# Shaping a nanobody against a DUF2299 protein

A tyrosine on a β-strand marks this site on the DUF2299 domain-containing protein from Sulfolobaceae. Beside it, neighbouring strands display hydrophobic side chains interspersed with polar and charged ones. The binder is a nanobody, with three variable loops (CDR1, CDR2 and CDR3) on a framework.

Target sequence: MDSDIVDLFKELGMKVEKGKGEGLYFHVTVSPPVGNAPAVSIIRPNANSKYYIVTMLIELDISRVTSEKIKRVLIELAKMNVEAFMNPPDKPNLIQIAKLLYSEGLTKNEVINAVTLVKNAGFLAYNLIYD

Starting nanobody: QVQLQESGGGSVQAGGSLRLSCVASGSNFRITSLDWYRQAPGKQRELVAGINSNKETAYGDFVKGRFTISRDNAKNTVYLQMDSLKPEDTAVYYCAAIIMNEGLRANEYWGHGTQVTVSS

A model of the two together, with the target as the first chain:
């Protein structure tokens, strides 16, 4: 399954690279082949994990973050069936967007859709903070 | 940190029903999924059913519509309704919580397990 995910995104023409996450059994990043767009991580934390986490990290300029923008981001992301985490929660310098996919019965389309969803949610959050 | 406590296991005849419960306590984290796994002697632990924070569910192929997972977010409790039980369902059933809390990390928390025994 892990290698099928790698092959899938390579076949779709994406840049797939080994991720740098410490202690992760499986970690790849998926990004467009050209440009500096932020990558989406696909991880399986342990060899016996029966799920994947599709996630994107967005570093924030803390001077641009307001409580109103954070509230807006959380409201908009709630509409997209993703999880969003603010770290630290009251004045974050990092937003993490995540989607958990169970491995049982997981299809290629579901993986593609999750990567697209997380990427779109990340772009929305970025635009709401820096608008 | 999260503590998980299973209940509802026991012995039943084939064709019978059981309802498992798992309560998560001590959590300040958003629980990304609450899942049921099982492990029979000499076998690998396998997913029985899972439910994520968006209430999307997954079931192991062996379930074949016999089990239903549900989640009460207010009580941090997950339930597994097991109907039409077969002797092959005999195993220790474990509750698991998956929590996203630090960058690319997902922490797994496991209960102690509850025995389910199905006699023919």
């Amino acid at each position: 399954m892990d290698s099928d995910i790698v092959d899938l995104f390579k076949e779709l023409g994406m840049k797939v690279e080994k991720g740098k996450g410490e202690g992760l059994y499986f970690h790849v990043t998926v990004s467009p082949p050209v440009g500096n767009a932020p990558a989406v991580s696909i991880i399986r934390p342990n060899a016996n994990s029966k799920y994947y986490i599709v996630t994107m990290l967005i570093e924030l300029d803390i001077s641009r973050v307001t409580s109103e923008k954070i509230k807006r981001v959380l409201i908009e992301l709630a509409k997209m069936n993703v999880e969003a985490f603010m770290n630290p929660p009251d004045k974050p310098n990092l937003i993490q967007i995540a989607k958990l996919l169970y491995s049982e019965g997981l299809t290629k389309n579901e993986v593609i859709n999750a990567v697209t969803l997380v990427k779109n949610a990340g772009f929305l959050a970025y635009n709401l903070i820096y608008d | 940190q999260v503590q998980l406590q299973e209940s509802g296991g026991g012995s039943v005849q084939a064709g019978g029903s059981l309802r498992l419960s798992c309560v998560a306590s001590g959590s300040n984290f958003r629980i990304t999924s609450l899942d049921w796994y099982r492990q029979a002697p000499g076998k690998q632990r396998e997913l029985v059913a899972g439910i994520n924070s968006n209430k999307e569910t997954a079931y192991g192929d062996f379930v074949k519509g016999r089990f239903t997972i549900s989640r009460d977010n207010a009580k941090n409790t997950v339930y597994l309704q097991m109907d039409s039980l077969k002797p092959e369902d005999t195993a220790v059933y474990y509750c698991a919580a998956i929590i996203m809390n630090e960058g690319l990390r997902a922490n797994e928390y496991w209960g102690h397990g509850t025995q389910v025994t199905v006699s023919s």

All structures and effects described here are computed, not measured. Numbering is sequential along each chain, not by an antibody scheme. Every swap is in the binder, and each design is made from, and compared with, the best design so far.

## 1. R105K

For the R105K variant, the interface with the target is predicted to bind about as well as before. Neither arginine nor lysine at this CDR3 position touches the target consistently, and the charge is conserved. Arg105 stays.

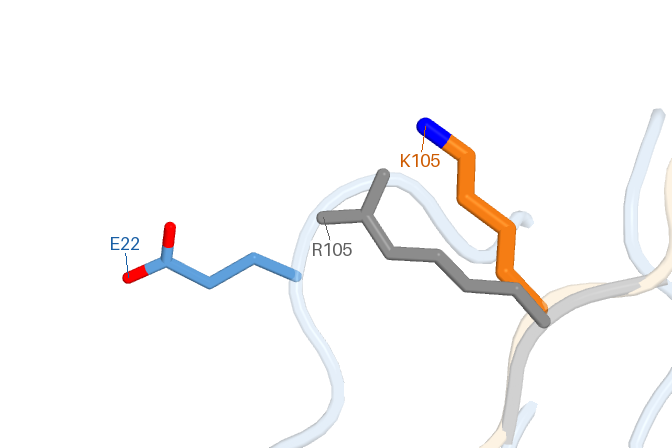
R105K near target Glu22, with the old side chain gray, the new one orange and target residues blue. In every panel, a dashed line is a polar contact in that particular model; some don't hold up in repeat predictions, and the text doesn't count them.

## 2. S33E

What S33E does is sharply reduce predicted binding. Ser33 in CDR1 rests against target Leu100, whereas the glutamate variant cannot be placed reliably on the target. A longer, charged side chain probably fits poorly against this hydrophobic neighbour.

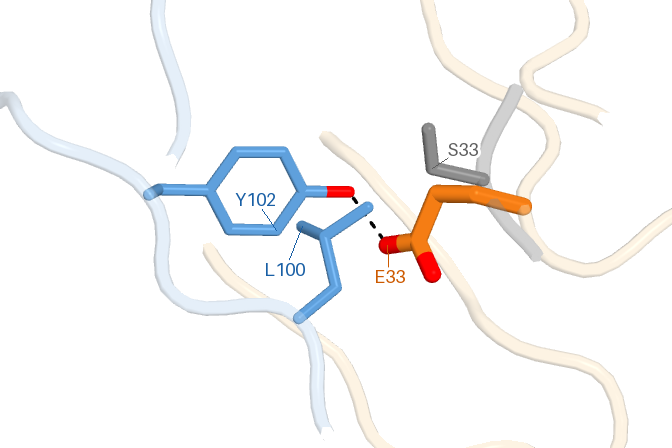
S33E with target Leu100 and Tyr102.

## 3. S33D and D35R

When S33D and D35R are introduced, the modelled complex is much weaker, with no dependable arrangement. One swap puts charge beside target Leu100. The other replaces Asp35, the CDR1 residue that hydrogen-bonds to target Tyr102 and lies against it. Either could be responsible.

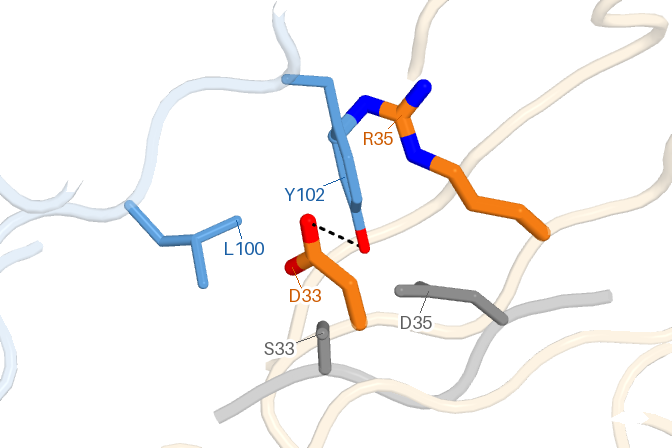
S33D and D35R with target Leu100 and Tyr102.

## 4. G50F and I51V

For the G50F and I51V variant, we'd expect binding to be far weaker than in the best design so far. In CDR2, Phe50 meets target Tyr102, which glycine only grazed, but position 51 loses its backbone hydrogen bond to that tyrosine. Binder Asp35 also loses hold of it, despite new contacts elsewhere with target Glu83 and Ala98. The added ring may crowd out the tyrosine's partners, though neither swap is tested alone.

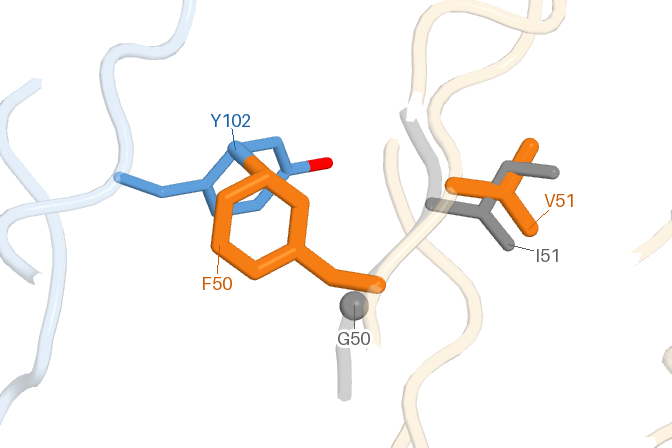
G50F and I51V with target Tyr102.

## 5. D35N

If D35N is made, binding to the target is likely to be poorer. Asparagine keeps the hydrogen bond to target Tyr102 but not the close packing. Binder Ser33 also parts from target Leu100, and framework Tyr37 from target Lys50. A carboxylate accepts hydrogen bonds more strongly than an amide and may seat this region better.

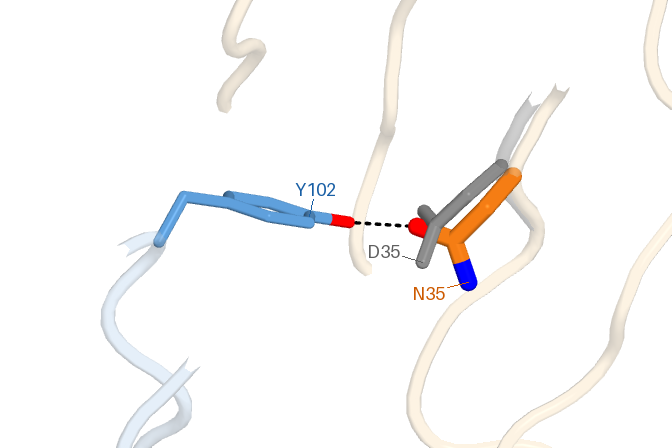
D35N with target Tyr102.

## 6. N52T

Within the binder, N52T increases predicted affinity for the target. At this CDR2 position, a backbone hydrogen bond to target Tyr102 gives way to packing against it, and binder Asn54 gains a hydrogen bond to the backbone of target Asn81. Threonine's compact, branched shape plausibly suits the aromatic ring. This becomes the best design so far.

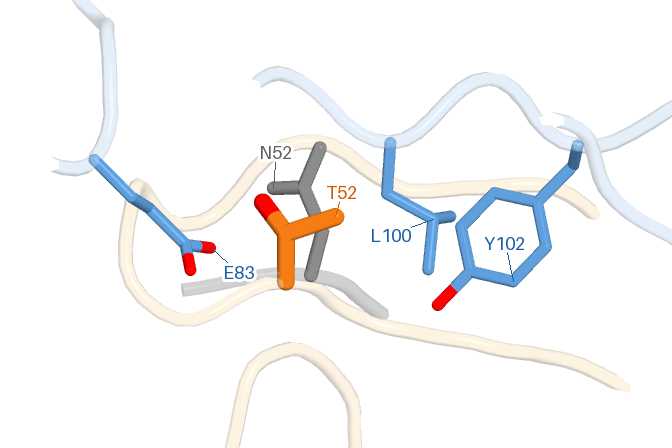
N52T with target Glu83, Leu100 and Tyr102.

## 7. R30V and R105Q

With R30V and R105Q, the modelled interface binds much as before. Valine in CDR1 leans on target Phe85 as arginine did. Gln105 keeps the hydrogen bond that Arg105 now makes to the backbone of target Glu22. Neither contact appears to need a positive charge, and the swaps are not kept.

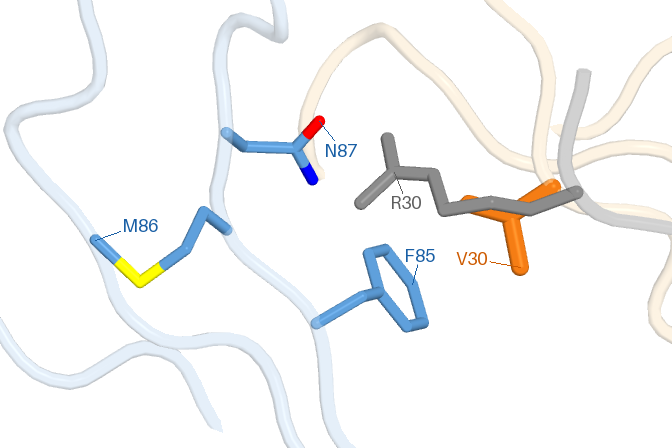
R30V with target Phe85, Met86 and Asn87.

## 8. D35L and L104E

Together, D35L and L104E greatly reduce predicted binding, leaving no credible model of the complex. Leucine cannot reproduce Asp35's hydrogen bond to target Tyr102. In CDR3, glutamate brings charge to where Leu104 nestled against target Ile43 and Leu57. The pair cannot tell us what each swap costs.

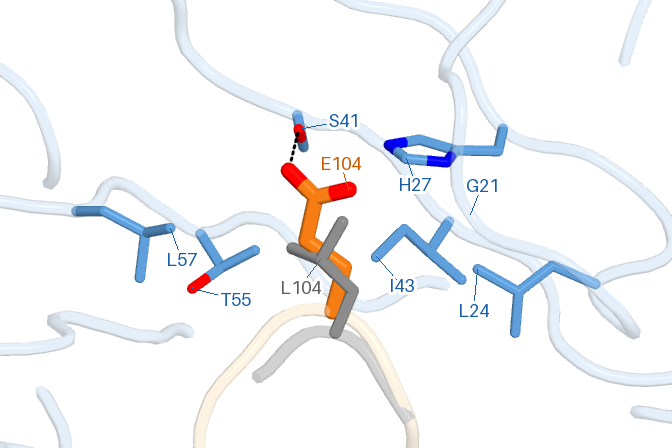
L104E with nearby target residues, including His27, Ile43, Thr55 and Leu57.

## 9. E108D

When E108D is introduced, the predicted complex is about as tight as before. Glu108 in CDR3 hydrogen-bonds to target Ser49 and Tyr51 and lies along the latter. The shorter aspartate keeps only the bond to Tyr51, suggesting that full reach is dispensable. Glu108 stays.

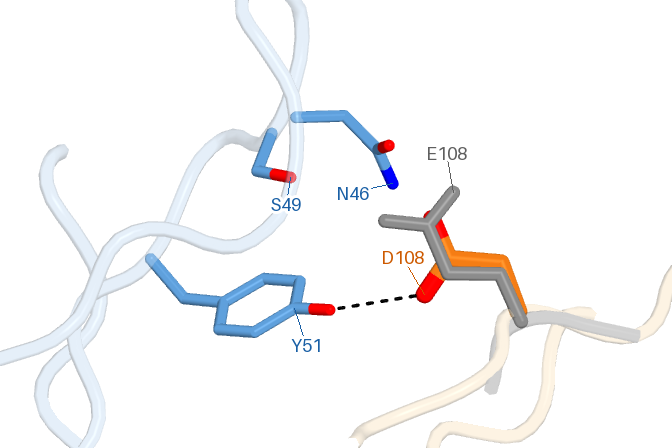
E108D with target Asn46, Ser49 and Tyr51.

## 10. L104F and E108P

For L104F with E108P, we'd expect binding on par with the best design so far. Phenylalanine retains target Ile43 and Leu57 and also reaches His27 and Thr55. Proline gives up the hydrogen bonds of Glu108, while binder Ala106 gains a backbone bond to target Tyr51 and contact with Ile53. Gains and losses may cancel, and neither swap is kept.

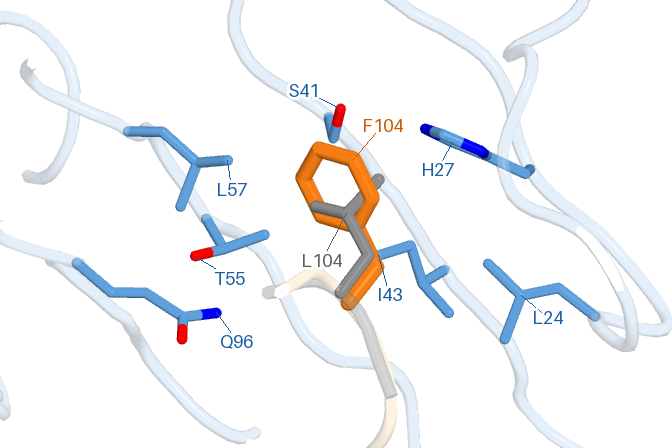
L104F with nearby target residues, including His27, Ile43, Thr55 and Leu57.

## 11. D35Y and R105Y

If D35Y and R105Y are made, binding is likely to be far poorer. No reliable placement emerges, so the fate of the bonds to target Tyr102 and Glu22 is unclear. The bulky ring at 35 is the likelier culprit, since position 105 has tolerated other swaps.

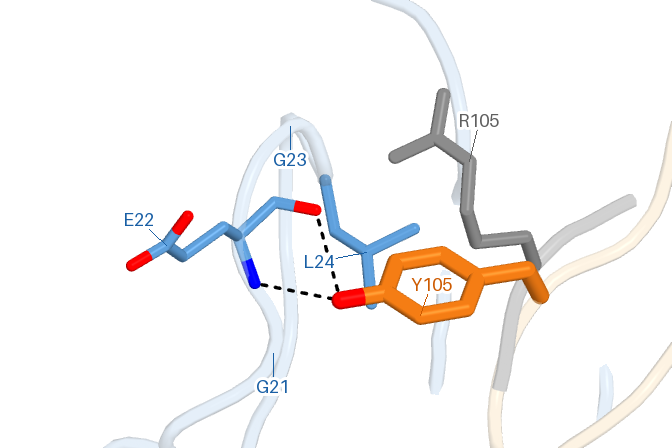
R105Y with target Gly21, Glu22, Gly23 and Leu24.

## 12. S53D

S53D hardly alters the binder's predicted affinity. This CDR2 serine hydrogen-bonds to target Glu83, and aspartate instead puts like charges close together. Binder Met100 gains contact with target Glu83, Lys99 and Leu100, which may compensate. Ser53 stays.

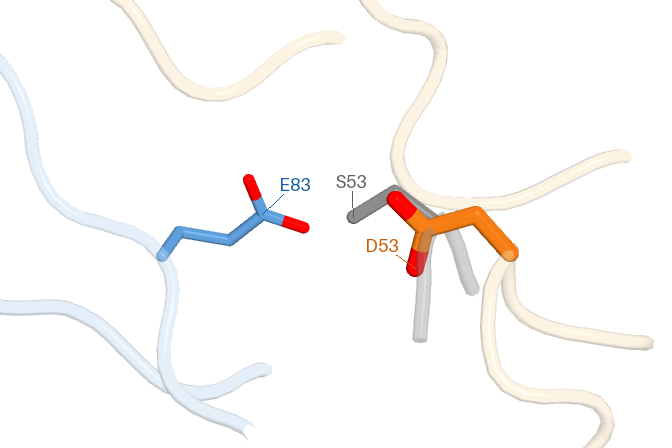
S53D with target Glu83.

## 13. N54W and E108S

For the N54W and E108S variant, the interface is predicted to bind worse. Tryptophan in CDR2 spreads over target Met80 and Asn81, and its hydrogen bond goes to the backbone of Val82 instead of Asn81. Serine loses the bonds to target Ser49 and Tyr51. Position 108 has lost bonds before without a net penalty, so these contacts do not settle the cause.

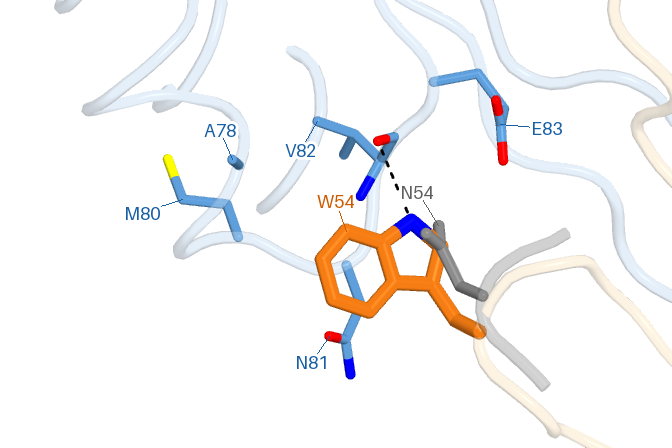
N54W with target Ala78 and Met80 through Glu83.

## 14. T32S and S33A

What T32S and S33A do is boost predicted binding. In CDR1, position 32 trades contact with target Leu100 for a hydrogen bond to Glu83. Ala33 settles against that leucine, which Ser33 only brushes in the best design so far. Each small side chain seems matched to its partner, polar or nonpolar, though the credit cannot be divided. Both are carried forward.

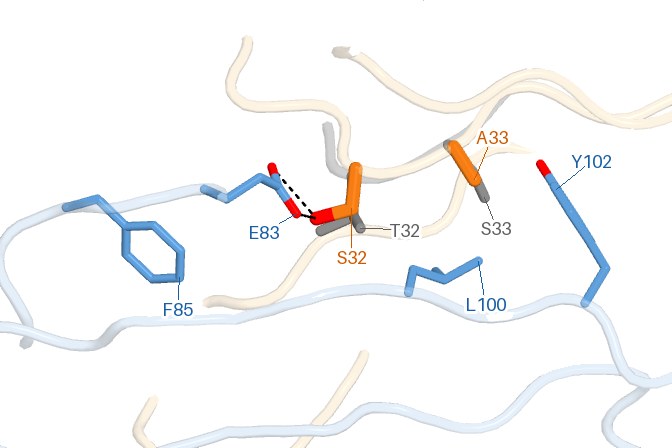
T32S and S33A with target Glu83, Phe85, Leu100 and Tyr102.

## 15. D35L

When D35L is introduced alone, the modelled complex is far weaker and has no trustworthy arrangement. Leucine is roughly the shape of aspartate but offers target Tyr102 no side-chain hydrogen bond. This suggests a need for polarity, and the swap could by itself account for design 8.

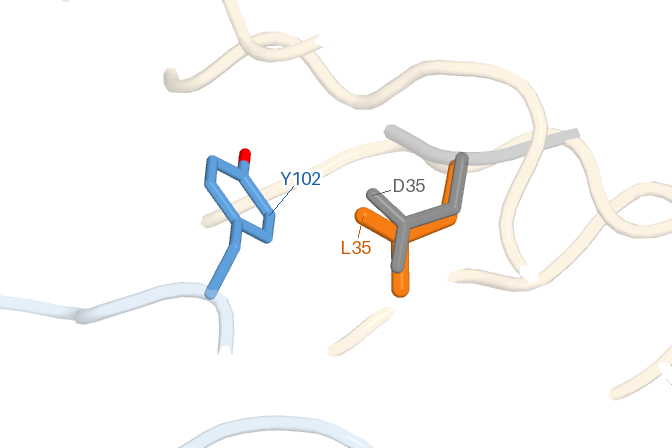
D35L with target Tyr102.

## 16. N101R

For the N101R variant, we'd expect binding to match the best design so far. Asn101 in CDR3 skims target Asn87, Pro88 and Pro89, and arginine just as lightly skims Phe85 and Gln96. The position appears peripheral, and the swap is not adopted here.

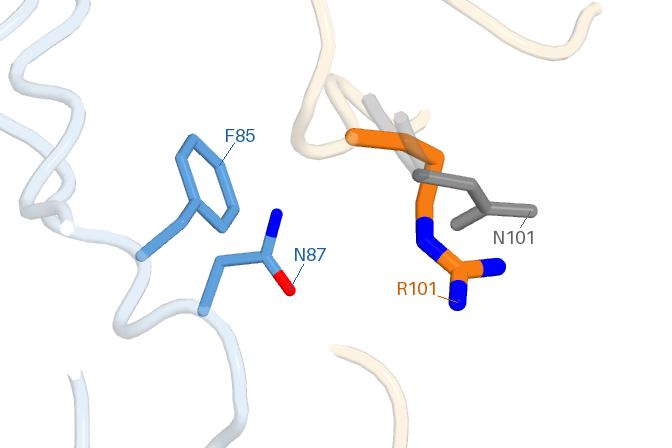
N101R with target Phe85 and Asn87.

## 17. M100L and N101R

If M100L and N101R are made, binding is likely to be better. Binder Met100 in CDR3 touches target Ile53, Phe85 and Ala98. Leucine keeps these and adds target Glu83, Lys99 and Leu100, while Arg101 remains marginal. Since N101R alone makes little difference, the gain probably comes from the branched leucine fitting this largely hydrophobic patch more snugly. Both swaps are kept.

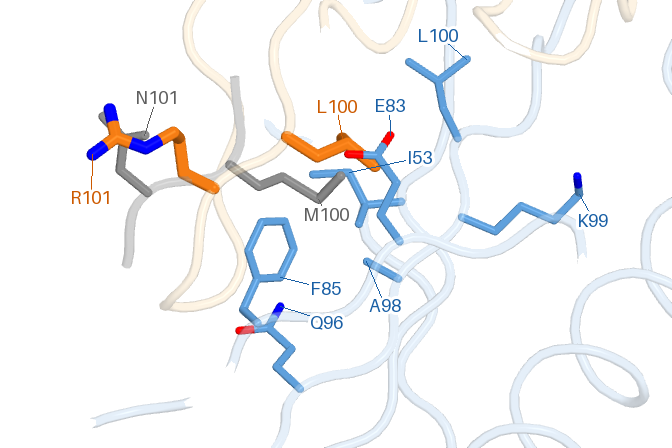
M100L and N101R with target Ile53, Glu83, Phe85, Gln96, Ala98, Lys99 and Leu100.

## 18. S32I and Y59L

Within the binder, S32I and Y59L decrease predicted affinity. Ile32 gives up the hydrogen bond to target Glu83 and presses against Ile53, Glu83, Phe85 and Leu100. Binder Leu100 meanwhile loses target Glu83 and Ala98, so the two may compete for space. Position 59 in CDR2 only grazes target Glu104 either way, making S32I the likelier, though unproven, cause.

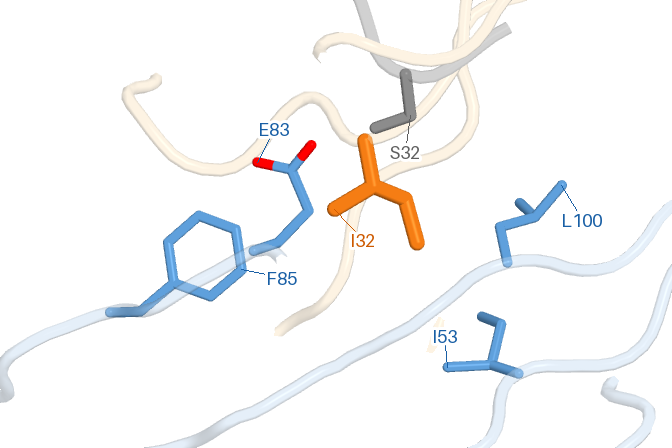
S32I with target Ile53, Glu83, Phe85 and Leu100.

## The resulting nanobody

Design 17 is the best overall, carrying T32S, S33A, N52T, M100L and N101R. Its interface is modelled with confidence, and its predicted binding is far better than the starting nanobody's.

Final sequence: QVQLQESGGGSVQAGGSLRLSCVASGSNFRISALDWYRQAPGKQRELVAGITSNKETAYGDFVKGRFTISRDNAKNTVYLQMDSLKPEDTAVYYCAAIILREGLRANEYWGHGTQVTVSS

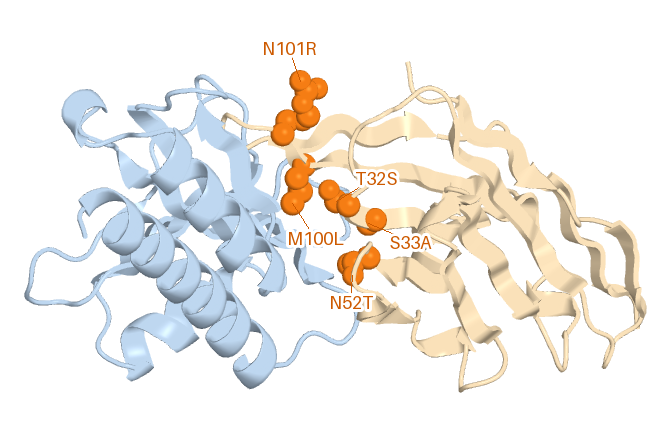
The final complex, with the target pale blue, the binder pale orange and side chains that differ from the start as orange spheres.

## What this target wants from a binder

The predictions favor a close fit around target Tyr102: aspartate at binder position 35, threonine at 52 and a backbone hydrogen bond from 51. On the neighbouring strands, they favor leucine at binder position 100 against target Ile53, Phe85, Ala98 and Leu100. Beside it, they favor a small pair, Ser32 bonding to target Glu83 and Ala33 touching target Leu100.

Binder position 104 offers a hydrophobic side chain to target Ile43 and Leu57, and Glu56 keeps a salt bridge to target Lys99, although neither is tested alone. Binder positions 30, 53, 101, 105 and 108 tolerate at least some change.

The predictions argue against replacing Asp35, even with asparagine, and against an acidic side chain at 33. Bulk at 32, 50 or 54 is also suspect, on the weaker evidence of paired swaps, because each of those designs reaches more of the target locally yet is predicted to bind worse.